The target is a DUF1963 domain-containing protein from Actinomycetes: MSEDGLEVEWTPPSEYRIEIGTEPLDRPARNSVGGWPYFDDGQEWPRCFCGERMALFFQLDLPEDIEFFGGEHLSVFHCAHHNEASDPVTADGRLVPRFWEAPQPPFPGSFWRVLLQRDPGIPEAEPEPAVRALPLTLRPAKDTYFKVGGTASWVQYPEYYRCACGAELAFVCQVPENWAFGVSPGAPVQPYSIRDDAYLLFLGNEVYLLACPQRCDPAAVFPVNQN

Our starting binder is a nanobody, numbered sequentially along its chain: EVQLVESGGGVVQPGGSLRLSCAASGFTISRHMMYWYRQAAGIERELIAAIFRSGDTTYVDSVKGRFTISRDNSENTMYLQMNSLRAEDTGLYYCATNITSPTGIKRSYWGQGTLVTVSS

A model of the two together, with the target as the first chain:
């Protein structure tokens, strides 16, 4: 690094591939598909407007070197019954305040809760009942679609959104299209699912989780969908 | 300009077959996840089949084994082959997709629908 500031060798943002193990978990893990969610004090298991608890799809600790959000705990909840793609409601590119508290158009097709929490220490006593608990690991990688950190690998043109506070949302996590989350025997069938052996996030669209870098609220994370 | 135009609907007896087409213009269908929906009178629109960008396909349980979604990239056309038709398959069939513009504006696109009537 030159002290005169003329040129700094460009270093790619830290990017980690999400890898899912095959051995079912029998105890809590902080990095998991399904499993036992970790919550900060006062955070309750999210519920959909329909009254049902949302399914925990996955959770993980973001590596410390991820910009804005390193060291935080990401958890992704989606109603198993209201699993359609999500469309943002914006005014001039700015998301409505507290957009995570009410369903967005088209009604009543989708409802989610995506959390970035600073210090959740204690897992819930009971695991997610529908999504089968599997280990999740993060490996440094490039040019991948199931990932945290780095830049979004947009399958169409890039989309940009601003939080109600005015800050441009920053990329956190990408889930590739048609990623199947295996379900336990007897799990409810998703009403709008095109899969009978798995749950799909947002109808199987490519999902980009974007979060407010000002950390306005742990739930200030918006799931952008592309297909 | 993006357009989706369905065709191939008609009246058919139970146990019969129809092939629906969704002709697309203004975008390349192989670069998008494409959907078939149906809507019976007085009922909400139902997603029945999808084809992913990879070419993989999936179906709701009620049509598995009877319906096949496919596409012909050279004709920029998606198809729904419907076999062993039942009275409950009667409805208006739509194709759909979502497209993000170069300026970052996402829009849903739907065809006009093609009517399928299954009756004796």
């Amino acid at each position: 690094m030159s002290e005169d500031g003329l040129e700094v060798e460009w270093t790619p943002p830290s990017e980690y591939r999400i890898e899912i193990g095959t051995e079912p978990l029998d105890r809590p893990a902080r990095n998991s598909v399904g499993g036992w969610p970790y919550f900060d004090d006062g955070q309750e298991w999210p519920r959909c407007f329909c009254g049902e608890r949302m399914a925990l799809f996955f959770q993980l600790d973001l590596p410390e070197d991820i910009e804005f959000f390193g060291g935080e705990h990401l958890s992704v909840f989606h109603c198993a019954h209201h699993n359609e793609a999500s469309d943002p409601v914006t005014a001039d590119g700015r998301l409505v305040p507290r957009f995570w508290e009410a369903p967005q158009p088209p009604f009543p097709g989708s409802f989610w809760r995506v959390l970035l929490q600073r210090d959740p220490g204690i897992p819930e006593a009971e695991p997610e009942p529908a999504v089968r608990a599997l280990p999740l690991t993060l490996r440094p990688a490039k040019d991948t679609y199931f990932k945290v950190g780095g830049t979004a690998s947009w399958v169409q043109y890039p989309e940009y959104y601003r939080c109600a506070c005015g800050a441009e949302l920053a990329f956190v996590c990408q889930v590739p299209e048609n990623w199947a989350f295996g379900v336990s025997p007897g799990a409810p069938v998703q009403p709008y699912s095109i899969r009978d052996d798995a749950y799909l996030l947002f109808l199987g669209n490519e999902v980009y989780l974007l979060a407010c870098p000002q950390r306005c609220d742990p739930a200030a994370v918006f799931p952008v969908n592309q297909n | 300009e993006v357009q989706l135009v369905e065709s191939g609907g008609g009246v058919v007896q139970p146990g019969g077959s129809l092939r629906l087409s969704c002709a697309a213009s203004g975008f390349t269908i192989s670069r998008h996840m494409m959907y078939w929906y149906r809507q019976a009178a007085g009922i909400e629109r139902e997603l029945i089949a999808a084809i992913f960008r990879s070419g993989d396909t999936t179906y709701v349980d009620s049509v598995k084994g009877r319906f096949t979604i496919s596409r012909d990239n050279s004709e920029n056309t998606m198809y729904l082959q419907m076999n062993s038709l039942r009275a409950e398959d009667t409805g208006l069939y739509y194709c759909a997709t979502n497209i993000t513009s170069p300026t970052g504006i996402k829009r849903s696109y739907w065809g006009q629908g093609t009517l399928v009537t299954v009756s004796s």

Every structure and change in binding here is a computed prediction, unconfirmed by measurement.

The first trial is M33R, and with it in place, predicted binding is about the same as at the start. In CDR1, M33 rests against the target's N227. Arginine keeps that contact and reaches target L203, hydrogen-bonding to its backbone. Meanwhile, binder F52 leaves target E177, and binder K64 loses its salt bridge to target D196. Gains and losses may cancel, and the starting design remains our best so far, the incumbent.

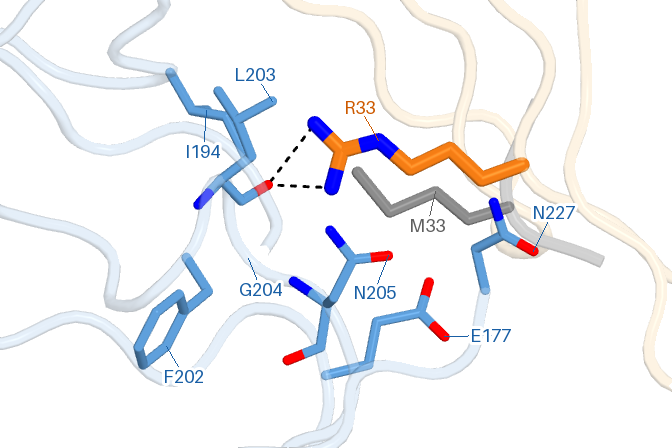
M33R, with the old side chain gray, the new one orange, and target residues including L203 and N227 blue. The close-ups each come from a single predicted structure, whose polar contacts are dashed; some don't hold up in repeat predictions, and the text doesn't count them.

Once T100K+G104R is made in CDR3, the modelled interaction is severely undermined. Binder T100 lies against the target's Q156, Y157 and E159, hydrogen-bonding to E159 and, through its own backbone, to Q156. Binder G104 only grazes target P158 and E159. The variant has no reliable pose, and we cannot separate the two mutations.

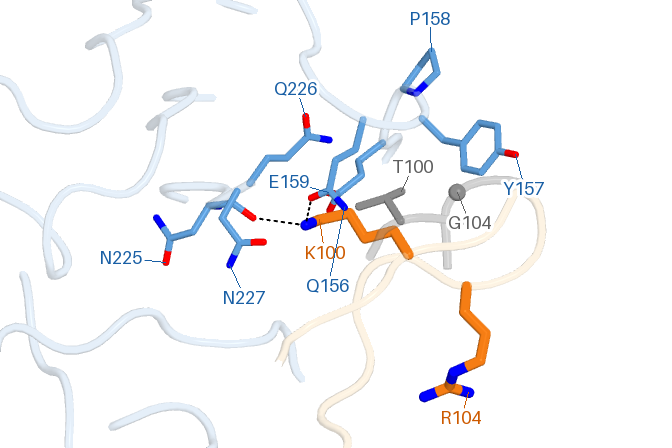
T100K+G104R beside target Q156, Y157, P158 and E159.

The binder with R53I is predicted to be a far weaker hit than the incumbent. This CDR2 arginine touches target V155 and forms salt bridges with target E177 and E206. Isoleucine is shorter and uncharged, so it plausibly leaves that acidic pair without a partner, although the variant cannot be placed with confidence.

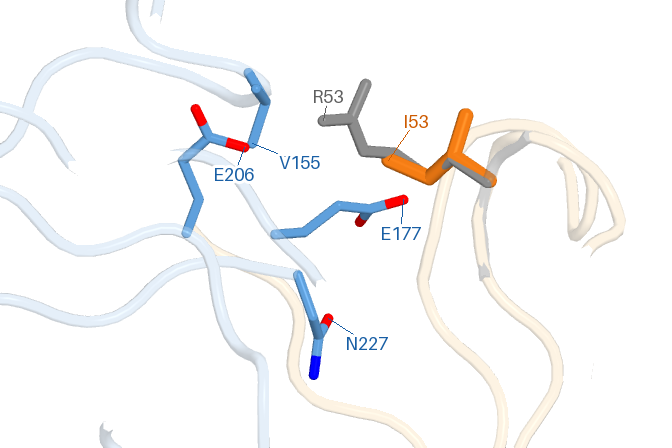
R53I laid onto the earlier pose, with target V155, E177, E206 and N227.

According to the structural model, R31H leaves binding essentially unaffected. Either side chain at this CDR1 position merely brushes target N227, which probably explains the tolerance. Binder Y35 picks up packing against that same residue, but the incumbent stays.

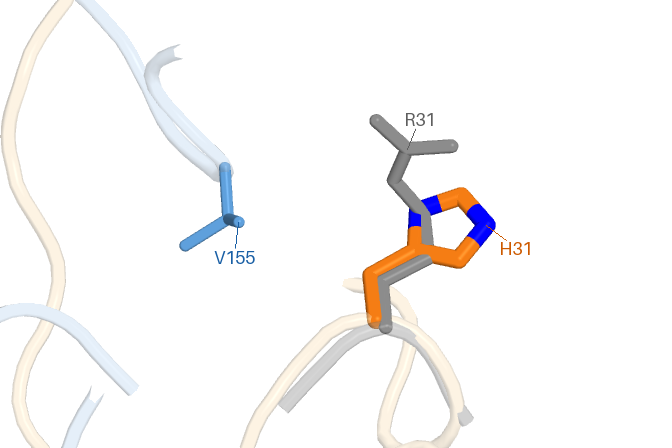
R31H with target V155.

The R53L+P102V variant is expected to lose a great deal of affinity, and its pose is uncertain. Leucine, like isoleucine, cannot form salt bridges to target E177 and E206. Valine replaces a CDR3 proline that leans on target Y157. Losing the arginine could be explanation enough, so we learn little about the valine.

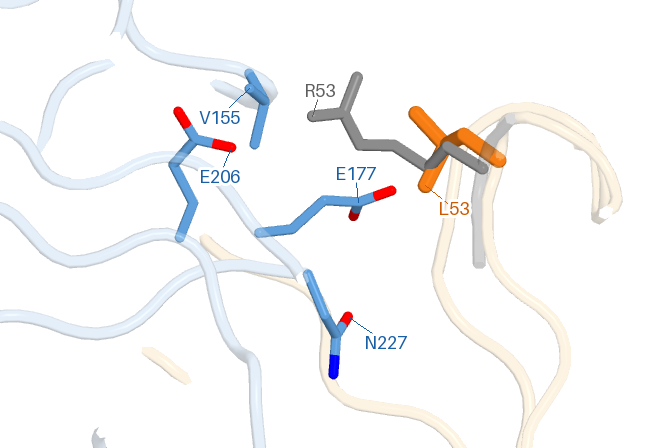
R53L laid onto the earlier pose, near target V155, E177 and E206.

The T97Q variant looks, in the prediction, like a better binder than the incumbent. At the start of CDR3, threonine scarcely reaches N227, the last residue of the target chain. Glutamine is longer, carries an amide and hydrogen-bonds to it. Elsewhere, binder L47 gains packing with target E84, and binder F52 trades target E177 for I194 and L200. Binder H32 and Y35 lose hydrogen bonds to target Q156 and N205, respectively. The extra reach seems worth that rearrangement, and we carry T97Q forward.

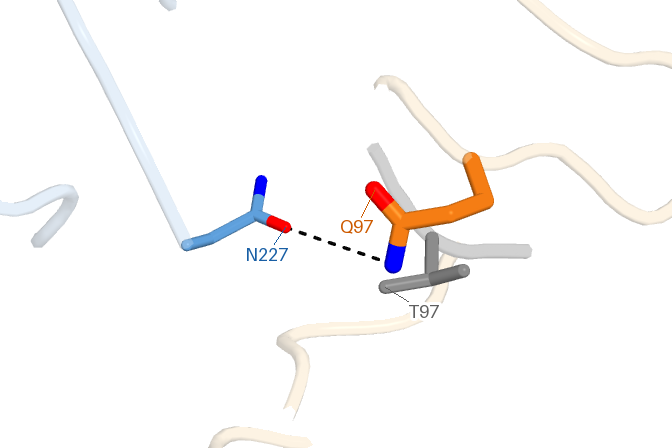
T97Q with target N227.

With T100W in place, computed binding is much weaker than for the new incumbent. Threonine is small and polar, suited to lying along target Q156 and Y157 while bonding to E159. A bulky indole may fit poorly there, but we have no trustworthy pose to confirm it.

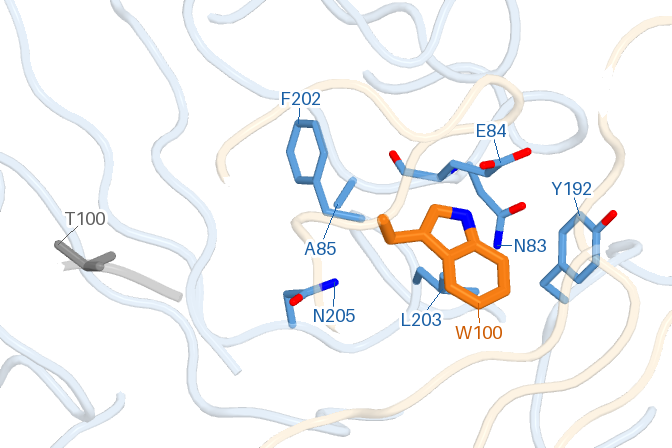
T100W laid onto the earlier pose, with target residues including E84, Y192 and L203.

Once M33R is made again, now alongside Q97, the predicted interaction is badly undermined. Methionine here touches target L203 and N227. Arginine bonds to the backbones of target L203 and G204 and contacts N205 and N227. However, binder H32 loses its bond to the target's N227 backbone, and binder R53 loses packing with target E177. A previously neutral mutation has become costly, perhaps because binder R33 and Q97 compete for room around the end of the target chain.

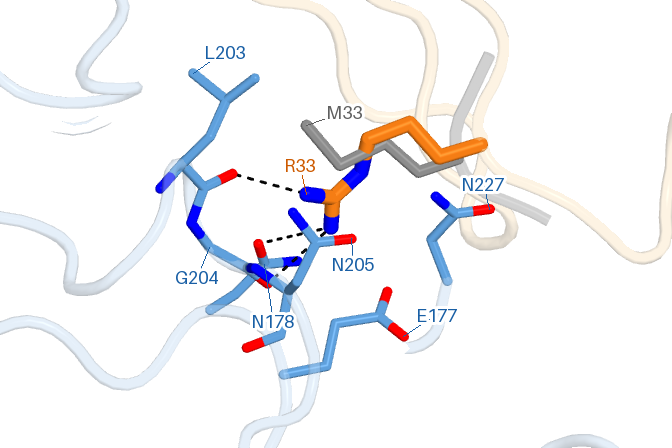
M33R among target L203, G204, N205 and N227.

The binder with P102R comes out as a far weaker predicted hit. The compact proline against target Y157 becomes long, flexible and positively charged. No dependable pose emerges, so contacts cannot tell us which property matters.

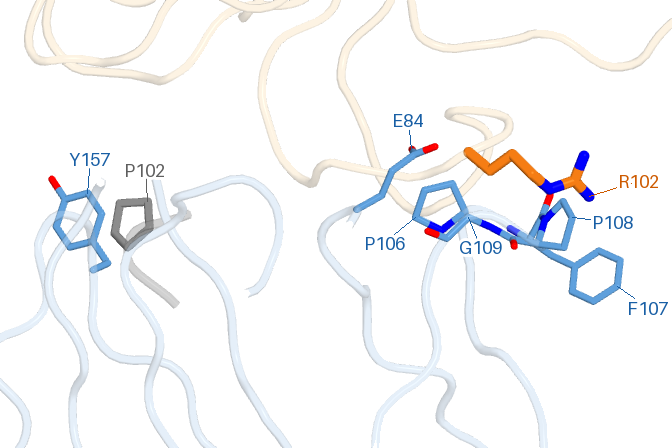
P102R laid onto the earlier pose, with target E84, F107, P108 and Y157.

According to the model, P102E increases binding. Glutamate sits against target Y157, as proline does, so the proline ring is evidently dispensable. The differences lie elsewhere: binder Y35 regains its bond to target N205, binder D56 bonds to target N178, and binder F52 returns to target E177 while leaving I194. Binder N98 loses a bond to target D87. The contrast with arginine suggests that charge matters, though no new salt bridge explains it. P102E joins T97Q in the incumbent.

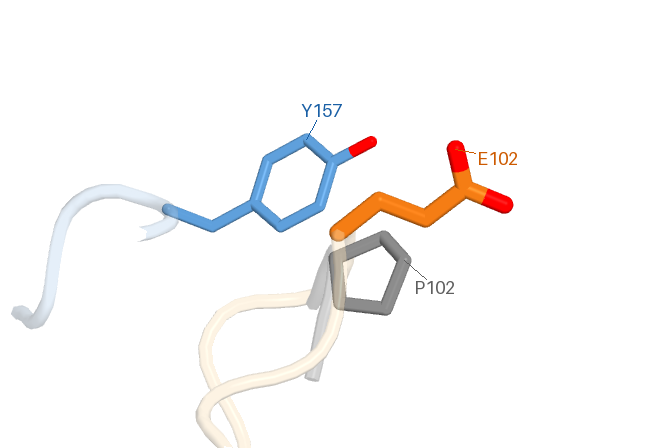
P102E beside target Y157.

The M33R+T100W variant suffers a large predicted loss of affinity, with no convincing pose. It replaces both the methionine against target L203, N205 and N227 and the threonine bonded to target E159. Each mutation has already been costly alongside Q97, and combining them brings no rescue.

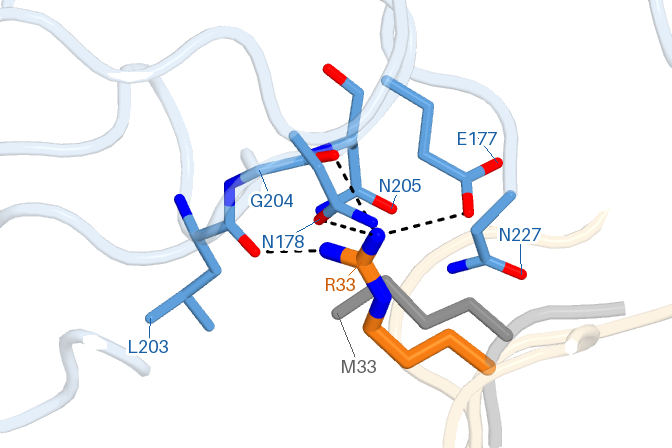
M33R with target L203, G204, N205 and N227.

The Y35H+T58I variant is modelled as a better binder than the incumbent. In CDR1, tyrosine gives up target L203 and N205, and the smaller histidine settles against target N227, whose backbone gains a bond from binder Q97. In CDR2, threonine's hydrogen bonds to the backbones of target Y192 and S193 give way to isoleucine packing against S193 and I194, the latter a natural hydrophobic partner. Either mutation could be responsible, and we carry both forward.

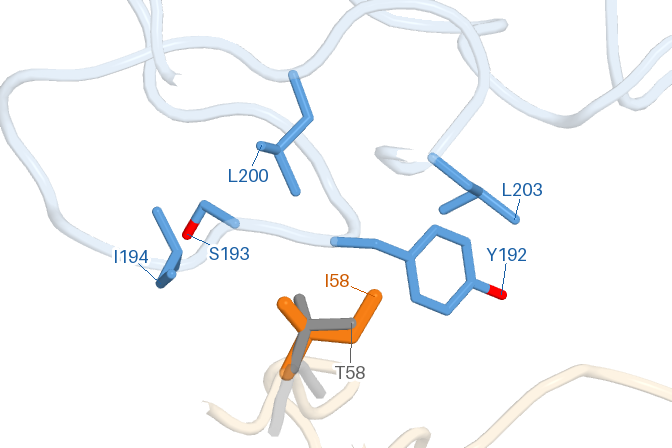
T58I with target Y192, S193 and I194.

With I99Q+T100Q in place in CDR3, expected binding is far weaker. Binder I99 only skims target Q156, and its replacement finds no steady partner. Binder Q100 still touches target Y157 and E159 and bonds to the P158 backbone, but the bonds to Q156 and E159 disappear. Binder H32 and H35 also lose packing with target N227. Losing threonine is a plausible cause, though this trial does not isolate it.

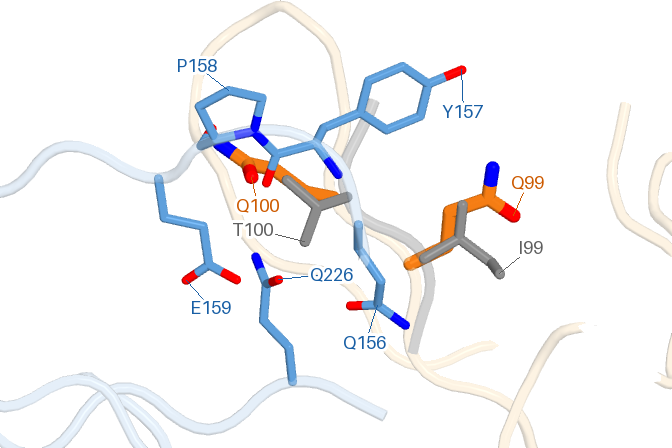
I99Q+T100Q along target Q156, Y157, P158 and E159.

Once D56E+E102G is made, the computed interaction is greatly weakened, and the pose is unresolved. In CDR2, D56 bonds to target N178 and touches I194, a fit that a longer side chain might upset. Glycine removes the side chain against target Y157 and may loosen CDR3. Either could matter.

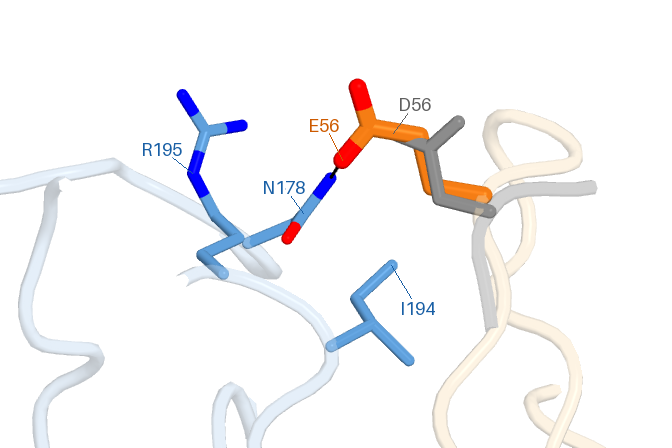
D56E near target N178, I194 and R195.

The binder with S101I+K106Y is a much weaker hit by prediction. In CDR3, S101 hardly meets target Y157, and isoleucine makes no lasting contact. Binder K106 has more to lose: a salt bridge to target E159 and a bond to the N225 backbone. Tyrosine instead lies against target D87 and P88, probably a poor exchange for that charge pair, although both mutations may contribute.

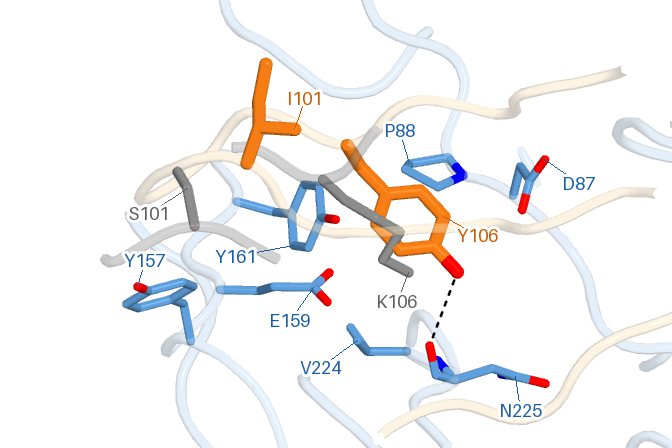
S101I+K106Y with target D87, P88, Y157, E159 and N225.

According to the model, N98D+E102K in CDR3 sharply decreases binding. The backbone bond from binder position 98 switches from target Q156 to N227, and position 102 moves from target Y157 to D87. Binder H32 and T100 also lose contacts with target Q156. Together, the mutations appear to pull the loop out of its seat.

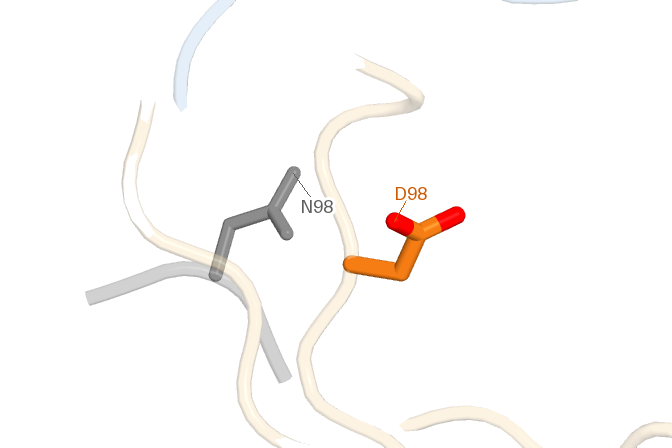
N98D, with the old binder laid onto the new pose and no target residue close enough to draw.

Our best design is therefore Y35H+T58I+T97Q+P102E, predicted to bind far better than the start, with a confidently modelled interface: EVQLVESGGGVVQPGGSLRLSCAASGFTISRHMMHWYRQAAGIERELIAAIFRSGDTIYVDSVKGRFTISRDNSENTMYLQMNSLRAEDTGLYYCAQNITSETGIKRSYWGQGTLVTVSS

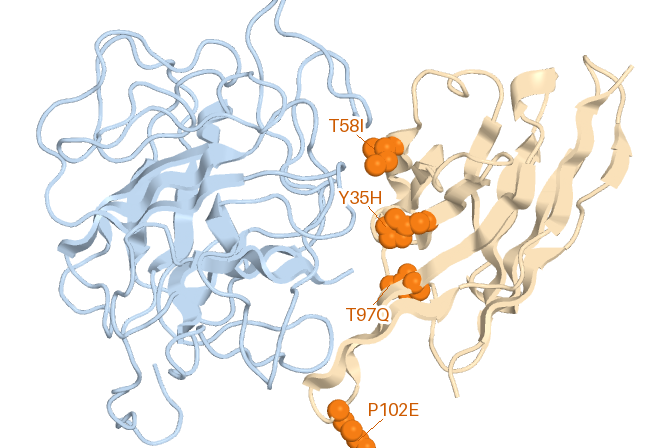
The final complex, with the target pale blue, the binder pale orange and the changed side chains as orange spheres.

So what does this target want? The predictions favor positive binder side chains where they meet specific acids: R53 for target E177 and E206, and probably K106 for target E159. They favor small, polar T100 along target Q156 to E159, and glutamate at binder position 102 against target Y157. Around target N227, they favor the binder's hydrogen-bonding Q97, with H32, M33 and H35 packed alongside. Binder F52 and I58 supply hydrophobic contact with target L200 and I194, respectively, though I58 and H35 are supported only as a pair. They disfavor aliphatic replacements for R53, larger side chains at 100, positive charge at 102, and arginine at 33 once Q97 is present.